Biochemist: The target is the FeS cluster biogenesis domain-containing protein from Priestia koreensis, and the binder is a nanobody. Residues are numbered sequentially along each chain as shown.
Target sequence: MMKVTERAANYVQALHQELGEEGFLRIRIKSECCNQYQYSFSLALSPQDGDVTEEISGITVLVNQADWRYMKDIKVDVVDGEFIVHNPHPLLSL
Starting nanobody: QVQLQESGGGLVQAGGSLRLSCAASGRVGGIILMGWFRQAPGKEREFVAAINRGGRYTKYVDSVKGRFTISRDNSKNTVYLEMNSLKPEDTAVYYCGASTDLVLYWLPLEDYDYWGQGTQVTVSS

Folding the sequences together gives this model.
Amino acid sequence: MMKVTERAANYVQALHQELGEEGFLRIRIKSECCNQYQYSFSLALSPQDGDVTEEISGITVLVNQADWRYMKDIKVDVVDGEFIVHNPHPLLSL
Amino acid sequence: QVQLQESGGGLVQAGGSLRLSCAASGRVGGIILMGWFRQAPGKEREFVAAINRGGRYTKYVDSVKGRFTISRDNSKNTVYLEMNSLKPEDTAVYYCGASTDLVLYWLPLEDYDYWGQGTQVTVSS
Repeated sequence: MMKVTERAANYVQALHQELGEEGFLRIRIKSECCNQYQYSFSLALSPQDGDVTEEISGITVLVNQADWRYMKDIKVDVVDGEFIVHNPHPLLSL
Repeated sequence: QVQLQESGGGLVQAGGSLRLSCAASGRVGGIILMGWFRQAPGKEREFVAAINRGGRYTKYVDSVKGRFTISRDNSKNTVYLEMNSLKPEDTAVYYCGASTDLVLYWLPLEDYDYWGQGTQVTVSS
């Protein structure tokens, strides 16, 4: 089950205020390095075809269906203004 | 799905001004960010300016701050770049880009989903 900490949810809401836009948090696997996934984070106005949509901690998270099996159990946090992803599943292969 | 058409380029003397336009058409409702990039011959494409859909977020590369202004007209799905005090180093092909995602922390070229064909700006000394 995907988790979003209160710190991460609050950070996203603060971004909405700063940017003047409500948006969904998109998380992508960008690459892999050192037995870990590298992630990127963005705001989007709507889901795209093939998105899995998760409502967690009062925010909406989007993940591409192709990545879902690798990301379904991640925990998303924010520390010092940066997103941190904990993935309990070790990188085996893509 | 989204097409971007730039216009307004041309030849201008140093110190002059130009206004670029980028009109978006097609499925524009998901576009959260539009921006301008430029590429001089033999150089990599570089970021110039960006503006979000709401207009509150604007960003400029340092070399154009105070000289260029990005703005938008949502009723026309059009973004403008007012370029003043032009210098020969501003000579480049200017590209409009649009994204359905506003990438946090960075605005790299690979994160824009749609690109125009470009408009030439030439600043003579």
Nothing here has been made or tested in a laboratory; the structures and the effects on binding are all computed predictions. The first trial makes three changes to the starting sequence: I32L in CDR1, N52G in CDR2 and Y105T in CDR3. How does it fare?

Structural biologist: It is expected to be a stronger binder than the start, so all three changes are carried forward. The predicted pose shifts. Ile32 packed on the target's Glu21, Leu43 and Leu45; Leu32 packs on Leu19 and Leu45. Asn52 gave a side-chain hydrogen bond to Leu19's backbone, while Gly52 offers its own backbone to Glu18. Tyr105 lay against Glu82 and Phe83; Thr105 rests on Ser40 and Phe41. A smaller residue at 105 may suit the new pose, but the three effects can't be separated.

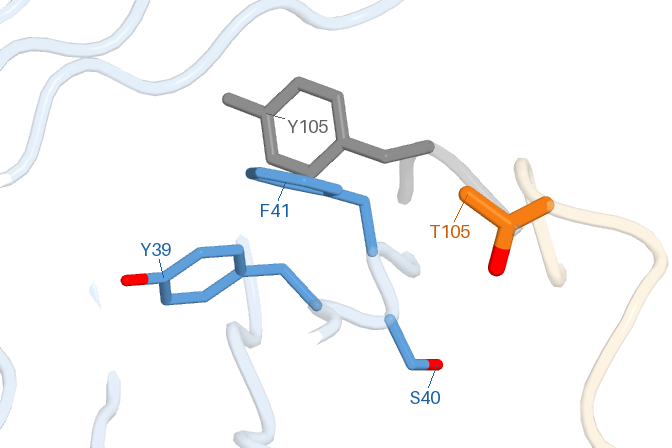
Close-up of Y105T, with the old binder laid onto the new pose: the old side chain is gray, the new one orange, and the target's Tyr39, Ser40 and Phe41 blue. Only one of the repeated predictions is pictured each time, with dashes for its possible hydrogen bonds; some don't hold up in repeat predictions, and the text doesn't count them.

Biochemist: Next come R56Y and Y57N in CDR2, with V103K in CDR3.

Structural biologist: This variant is much less likely to bind, by the model, and the parent sequence stays. In the parent, Arg56 hydrogen-bonds to the target's Gln17 and Glu18, Tyr57 packs on Leu15 and Glu18, and Val103 only grazes Phe41 and Ser42. The variant has no pose reliable enough to show new contacts. Losing Tyr57's broad aromatic surface is one plausible cost, though the trial can't single it out.

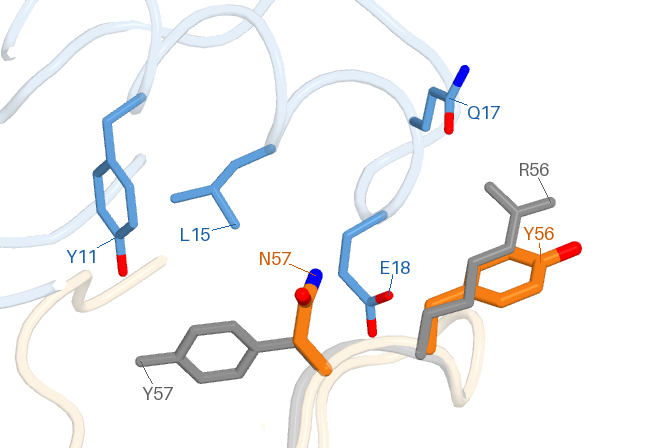
Close-up of R56Y and Y57N, with the variant laid onto the earlier design's pose, near the target's Tyr11, Leu15, Gln17 and Glu18.

Biochemist: Now a single change in CDR3, E110S.

Structural biologist: Predicted binding is essentially unchanged, and the parent sequence is kept. Glu110 forms a salt bridge with the target's Lys30; Ser110 replaces it with a hydrogen bond to the same lysine. A polar partner seems to be enough here, so the full negative charge at 110 is probably not critical.

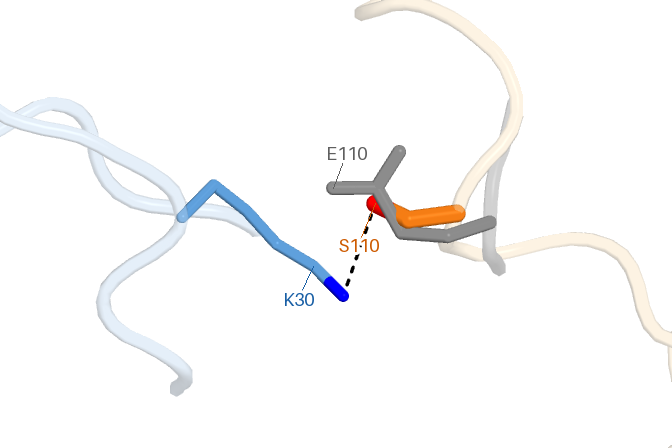
Close-up of E110S beside the target's Lys30.

Biochemist: The following trial combines L32I in CDR1, G52W in CDR2 and P108S in CDR3.

Structural biologist: It is far inferior by the score, so none of the three is adopted. Leu32 packs on the target's Leu19 and Leu45, Gly52 uses its backbone to reach Glu18, and Pro108 lies against Lys30. What replaces those contacts is unclear, because the variant's predicted placement can't be trusted. Tryptophan is vastly bulkier than glycine, so crowding at 52 is a reasonable suspicion, but not an isolated one.

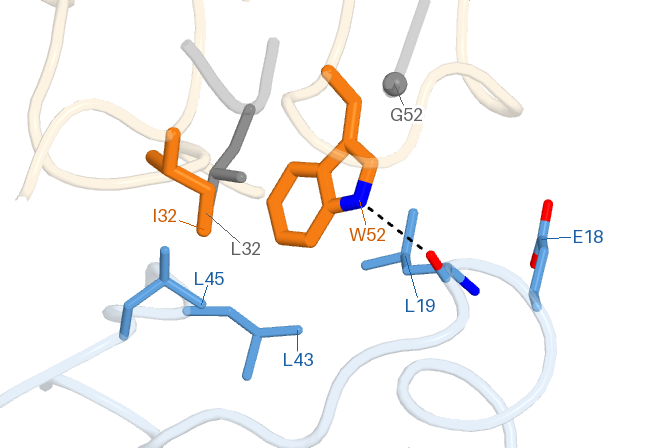
Close-up of L32I and G52W near the target's Glu18, Leu19, Leu43 and Leu45.

Biochemist: What about R53K and G55K in CDR2, together with D111E in CDR3?

Structural biologist: The model expects a much weaker binder, and the parent sequence stands. Arg53 has a salt bridge with the target's Glu21 and hydrogen bonds to Glu18 and Leu19; Lys53 keeps no lasting contact. Gly55's backbone hydrogen bond to Glu18 also disappears. Glu111, by contrast, preserves Asp111's salt bridge with Arg28 and hydrogen bond to Ser40. The loss therefore appears to lie in CDR2, perhaps because a long side chain at 55 disturbs a tight spot.

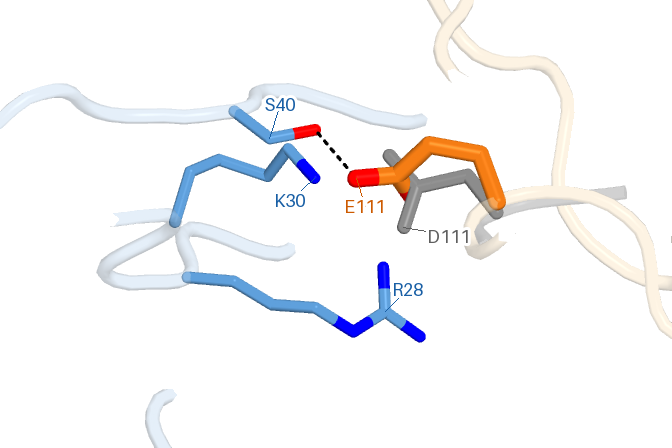
Close-up of D111E near the target's Arg28, Lys30 and Ser40.

Biochemist: Staying in CDR2, the next trial pairs G54R with R56G.

Structural biologist: The score barely separates it from the parent sequence, which remains in place. Arg54 keeps a backbone hydrogen bond to the target's Glu18, packs on that residue and adds a side-chain bond to Gln17's backbone. Gly56 loses Arg56's side-chain bond to Gln17 but retains the backbone bond to Glu18. Gains at 54 may offset losses at 56; the pair can't show that directly.

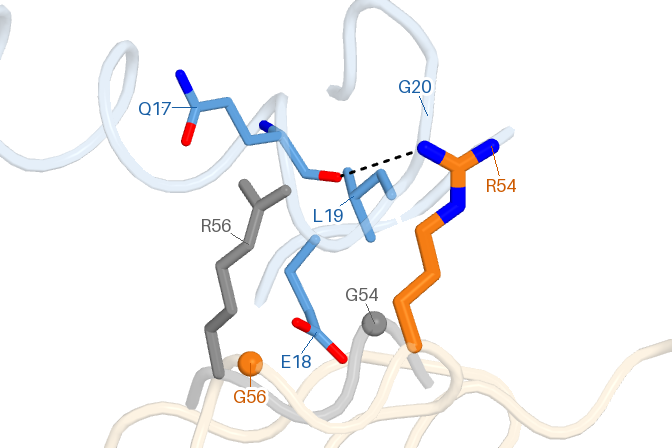
Close-up of G54R and R56G near the target's Gln17, Glu18, Leu19 and Gly20.

Biochemist: Then L32G in CDR1 and G54E in CDR2.

Structural biologist: This pair is predicted to weaken binding severely, and neither change is kept. Leu32's packing on the target's Leu19 and Leu45 needs a side chain that glycine lacks. Gly54 bonds to Glu18 through its backbone, and a glutamate there would put negative charge near negative charge. Either could hurt, but the variant's pose is too uncertain to confirm how.

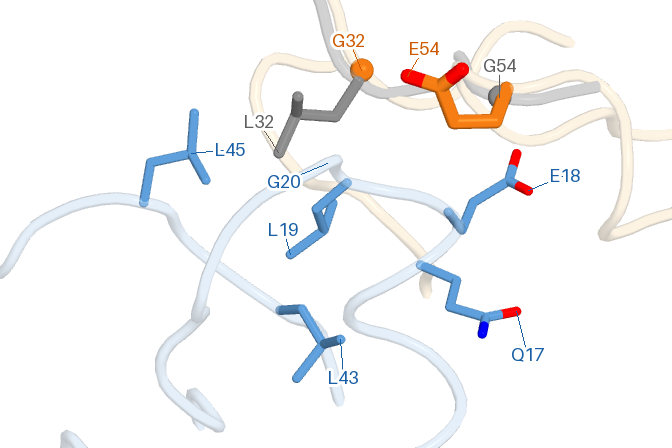
Close-up of L32G and G54E, with the variant laid onto the earlier design's pose, near the target's Gln17, Glu18, Leu19, Gly20, Leu43 and Leu45.

Biochemist: Two changes in CDR3 follow: D101E and P108E.

Structural biologist: Predicted binding is improved, and both changes join the parent sequence. Glu101 maintains Asp101's salt bridges with the target's Arg26 and Arg28 and its hydrogen bond to Ser42. Glu108 still packs on Lys30 and adds a salt bridge to it. Against that, Glu110 and Asp111 lose their salt bridges with Lys30 and Arg28. Acidic side chains suit this basic patch, but the two contributions aren't separated.

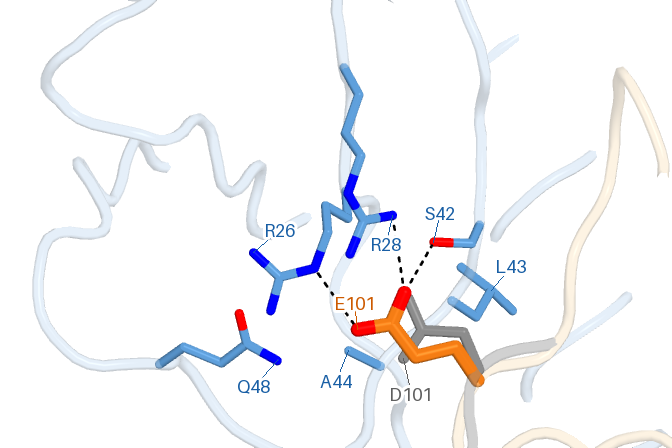
Close-up of D101E near the target's Arg26, Arg28, Ser42, Leu43, Ala44 and Gln48.

Biochemist: Against that new parent, consider R53H and R56N in CDR2 with E101Q in CDR3.

Structural biologist: It is much less likely to bind, by the model, so the parent sequence is unchanged. Gln101 keeps the hydrogen bond to the target's Ser42 but, being neutral, loses both salt bridges with Arg26 and Arg28. His53 gives up Arg53's salt bridge with Glu21 and its bond to Leu19. Asn56 actually gains a backbone bond to Glu18. Lost charge pairing is the likely theme, at 101, 53 or both.

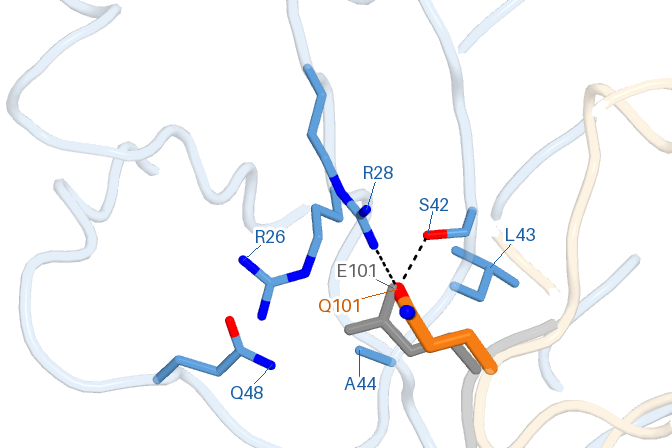
Close-up of E101Q near the target's Arg26, Arg28, Ser42, Leu43, Ala44 and Gln48.

Biochemist: G54R returns, this time with V103I and W106R in CDR3.

Structural biologist: The combination is superior by the score, and all three changes are carried forward. Arg54 packs on the target's Glu18 and bonds to it through its backbone, where Gly54 made only slight contact. Ile103 grazes Phe41 and Ser42 much as Val103 did. Arg106 abandons Trp106's contacts with Tyr39, Lys30 and Ser40. The positive charge of Arg54 near Glu18 may help, although the trial can't assign the gain.

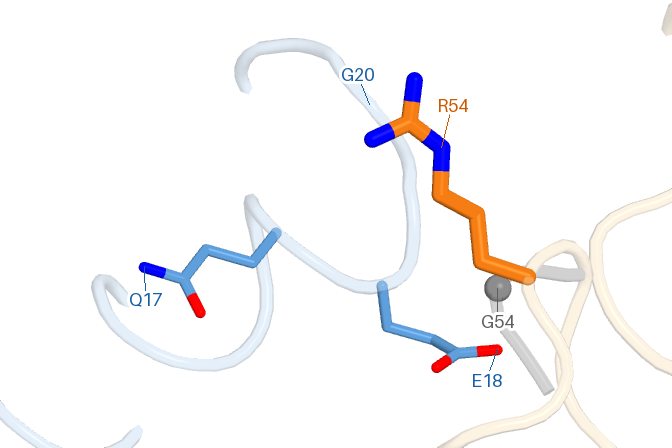
Close-up of G54R near the target's Gln17, Glu18 and Gly20.

Biochemist: With those in place, the next changes are L32N in CDR1, R53F in CDR2 and L102F in CDR3.

Structural biologist: The result is predicted to be a far weaker binder, and the parent sequence stays. Asn32 loses Leu32's packing on the target's Leu19 and Leu45. Phe53 keeps a backbone bond to Glu18 but not Arg53's salt bridge with Glu21. Phe102 holds Leu102's contacts with Leu19 and Leu43 and also touches Glu18. The trouble more likely comes from 32 or 53, where a polar group replaces a greasy one and the reverse.

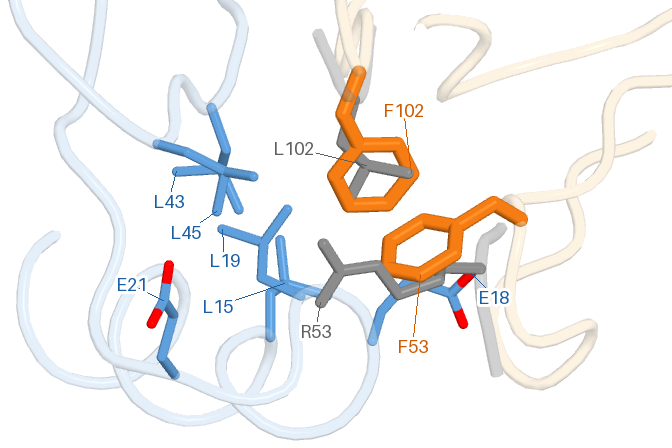
Close-up of R53F and L102F near the target's Leu15, Glu18, Leu19, Glu21, Leu43 and Leu45.

Biochemist: R53K is tried again, alongside R56G and, in CDR3, L107V.

Structural biologist: No real difference is predicted, and the parent sequence is retained. Lys53 loses Arg53's salt bridge with the target's Glu21 and bond to Leu19's backbone, but its own backbone still bonds to Glu18. Gly56 does the same through its backbone, and residue 107 has no lasting contact either way. Those side-chain contacts at 53 seem dispensable when the loop's backbone contacts survive.

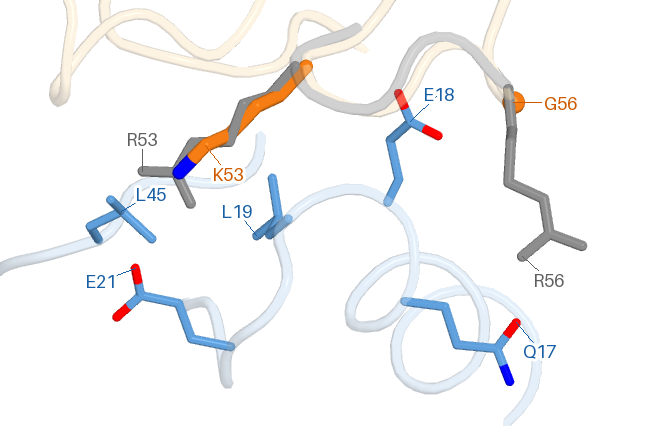
Close-up of R53K and R56G near the target's Gln17, Glu18, Leu19, Glu21 and Leu45.

Biochemist: Another three-way trial has L32F in CDR1, with R54S and Y57R in CDR2.

Structural biologist: By the score it is far inferior, and nothing is adopted. Phe32 moves from the target's Leu19 to Leu43 and Ala44, while still touching Leu45. Ser54 and Arg57 only brush Glu18, and the backbone bonds from 53, 55 and 57 to that residue vanish. Phenylalanine's larger ring may fit poorly at 32, but the damage to CDR2 could equally account for the drop.

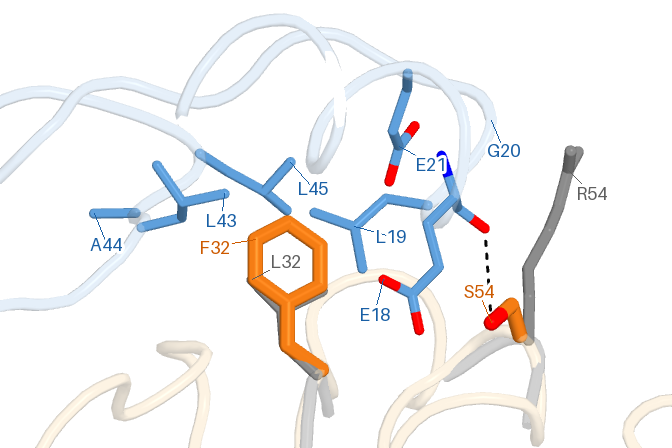
Close-up of L32F and R54S near the target's Glu18, Leu19, Gly20, Glu21, Leu43, Ala44 and Leu45.

Biochemist: A single change in CDR2 now: G55D.

Structural biologist: It is predicted to weaken binding, plainly though not drastically, so Gly55 remains. Gly55 makes a backbone hydrogen bond to the target's Glu18; Asp55 scarcely meets it. Since nothing else changes, the loss belongs to this substitution. Aspartate's negative charge beside Glu18 is a likely reason, along with its added bulk.

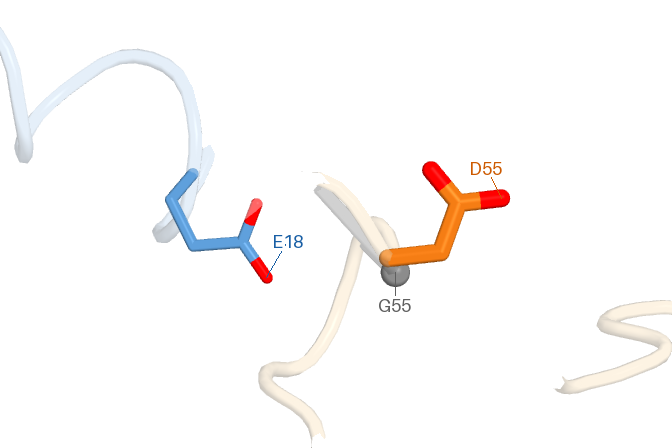
Close-up of G55D beside the target's Glu18.

Biochemist: Y112M is also made alone, near the end of CDR3.

Structural biologist: The model favors it as a stronger binder, and Met112 enters the parent sequence. Neither Tyr112 nor Met112 makes a lasting contact with the target, so the contacts don't explain the improvement. An indirect effect within the nanobody is possible, but nothing here demonstrates one.

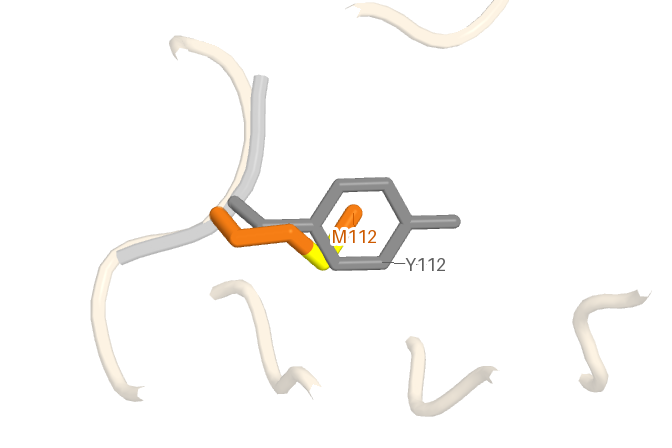
Close-up of Y112M, with no target residue close enough to be drawn.

Biochemist: Back in CDR2, R53K is combined with G55Y.

Structural biologist: Predicted binding is reduced, and the parent sequence holds. Lys53 merely brushes the target's Leu19, losing Arg53's salt bridge with Glu21 and its bonds to Glu18 and Leu19. Tyr55 loses Gly55's backbone bond to Glu18. Arg56 gains a salt bridge with Glu18, evidently without full compensation. Tyrosine's size at 55 is a plausible cause, since R53K was tolerated in another combination.

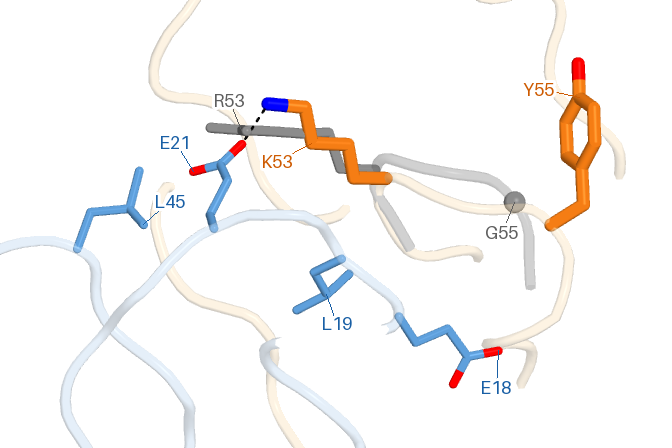
Close-up of R53K and G55Y near the target's Glu18, Leu19, Glu21 and Leu45.

Biochemist: Next is G52T with R54K, both in CDR2.

Structural biologist: This one is inferior by the score, and neither change is kept. Thr52 gains a hydrogen bond and packing on the target's Glu18, where Gly52 made slight contact. Lys54 still packs on Glu18 but drops Arg54's backbone bond, and Arg53 loses one too. More contact from one side chain evidently doesn't guarantee a better score; disturbance of the loop's backbone may outweigh it.

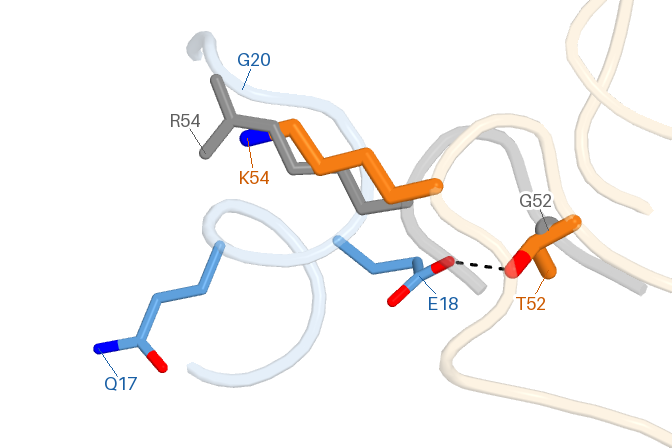
Close-up of G52T and R54K near the target's Gln17, Glu18 and Gly20.

Biochemist: R54K appears again, now with E101V and D111Q in CDR3.

Structural biologist: A much weaker binder is expected, and the parent sequence stays. Lys54 preserves both of Arg54's contacts with the target's Glu18. Val101 still packs on Ser42 and Ala44 but loses the salt bridges with Arg26 and Arg28, and Gln111 loses Asp111's salt bridge with Lys30. Removing negative charge opposite a basic patch is the likeliest problem, shared between 101 and 111.

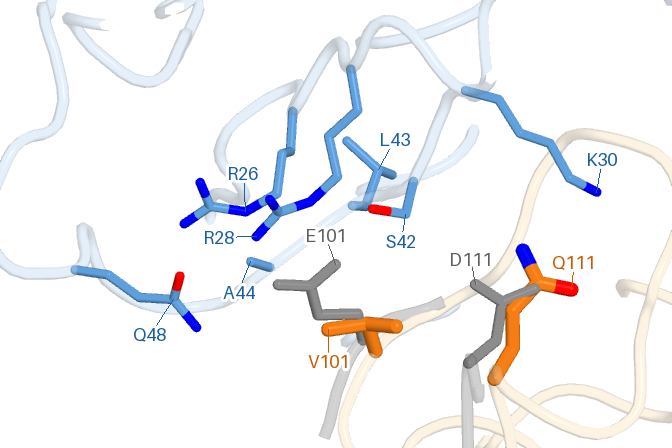
Close-up of E101V and D111Q near the target's Arg26, Arg28, Lys30, Ser42, Leu43, Ala44 and Gln48.

Biochemist: And R56K in CDR2, with L104K and T105I in CDR3?

Structural biologist: The prediction is far worse, and all three are left out. Leu104 packs on the target's Leu15, Phe41, Ser42, Leu43 and Phe83, while Thr105 packs on Ser40 and Phe41 and bonds to Phe41's backbone. The variant lacks a dependable pose, so its own contacts stay unknown. Putting a charged lysine into Leu104's greasy surroundings is the most plausible fault, though it wasn't tested alone.

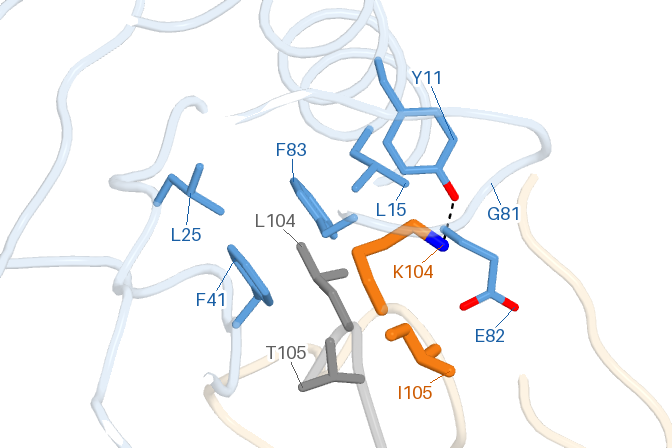
Close-up of L104K and T105I near the target's Tyr11, Leu15, Leu25, Phe41, Gly81, Glu82 and Phe83.

Biochemist: Which sequence is best overall?

Structural biologist: The parent sequence that gained Y112M is the best, and it is predicted to bind far more strongly than the start. It carries I32L, N52G, G54R, D101E, V103I, Y105T, W106R, P108E and Y112M.
Best design: QVQLQESGGGLVQAGGSLRLSCAASGRVGGILLMGWFRQAPGKEREFVAAIGRRGRYTKYVDSVKGRFTISRDNSKNTVYLEMNSLKPEDTAVYYCGASTELILTRLELEDMDYWGQGTQVTVSS

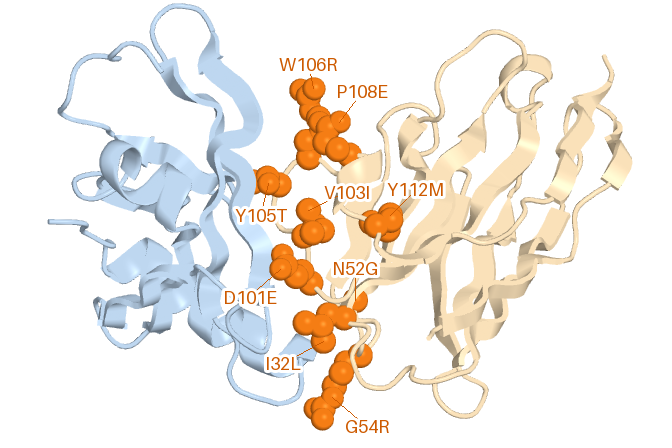
The whole final complex, with the target pale blue, the binder pale orange, and the side chains that differ from the start shown as orange spheres.

Biochemist: What does this target want from a binder?

Structural biologist: The predictions favor three kinds of match.

First, greasy side chains for the target's greasy surface. Leu32 meets Leu19 and Leu45, Leu102 meets Leu19 and Leu43, and Leu104 meets Leu15, Phe41, Leu43 and Phe83. Every replacement of Leu32 scored far worse, as did L104K, but always alongside other changes. Tyr57 is also worth keeping, with the same caveat.

Second, negative charge facing Arg26, Arg28 and Lys30. Glutamate at 101 is favored, and neutral replacements there came with large losses, again in combinations. Position 110 is more forgiving: serine alone made almost no difference.

Third, a compact CDR2 that keeps its backbone bonds to Glu18. Gly55 has the clearest support, because G55D alone reduced predicted binding. Gly52 looks best left small. Arginine at 54 suits the acidic neighborhood, whereas glutamate there appears risky. Arg53 can pair with Glu21, yet lysine was tolerated once, and Arg56 can become glycine at little predicted cost.

So the things to avoid are bulk or acid at 55, lost charge at 101, and polar or charged residues in the leucine positions. Met112 is a reminder that a predicted gain can come without any visible contact to explain it.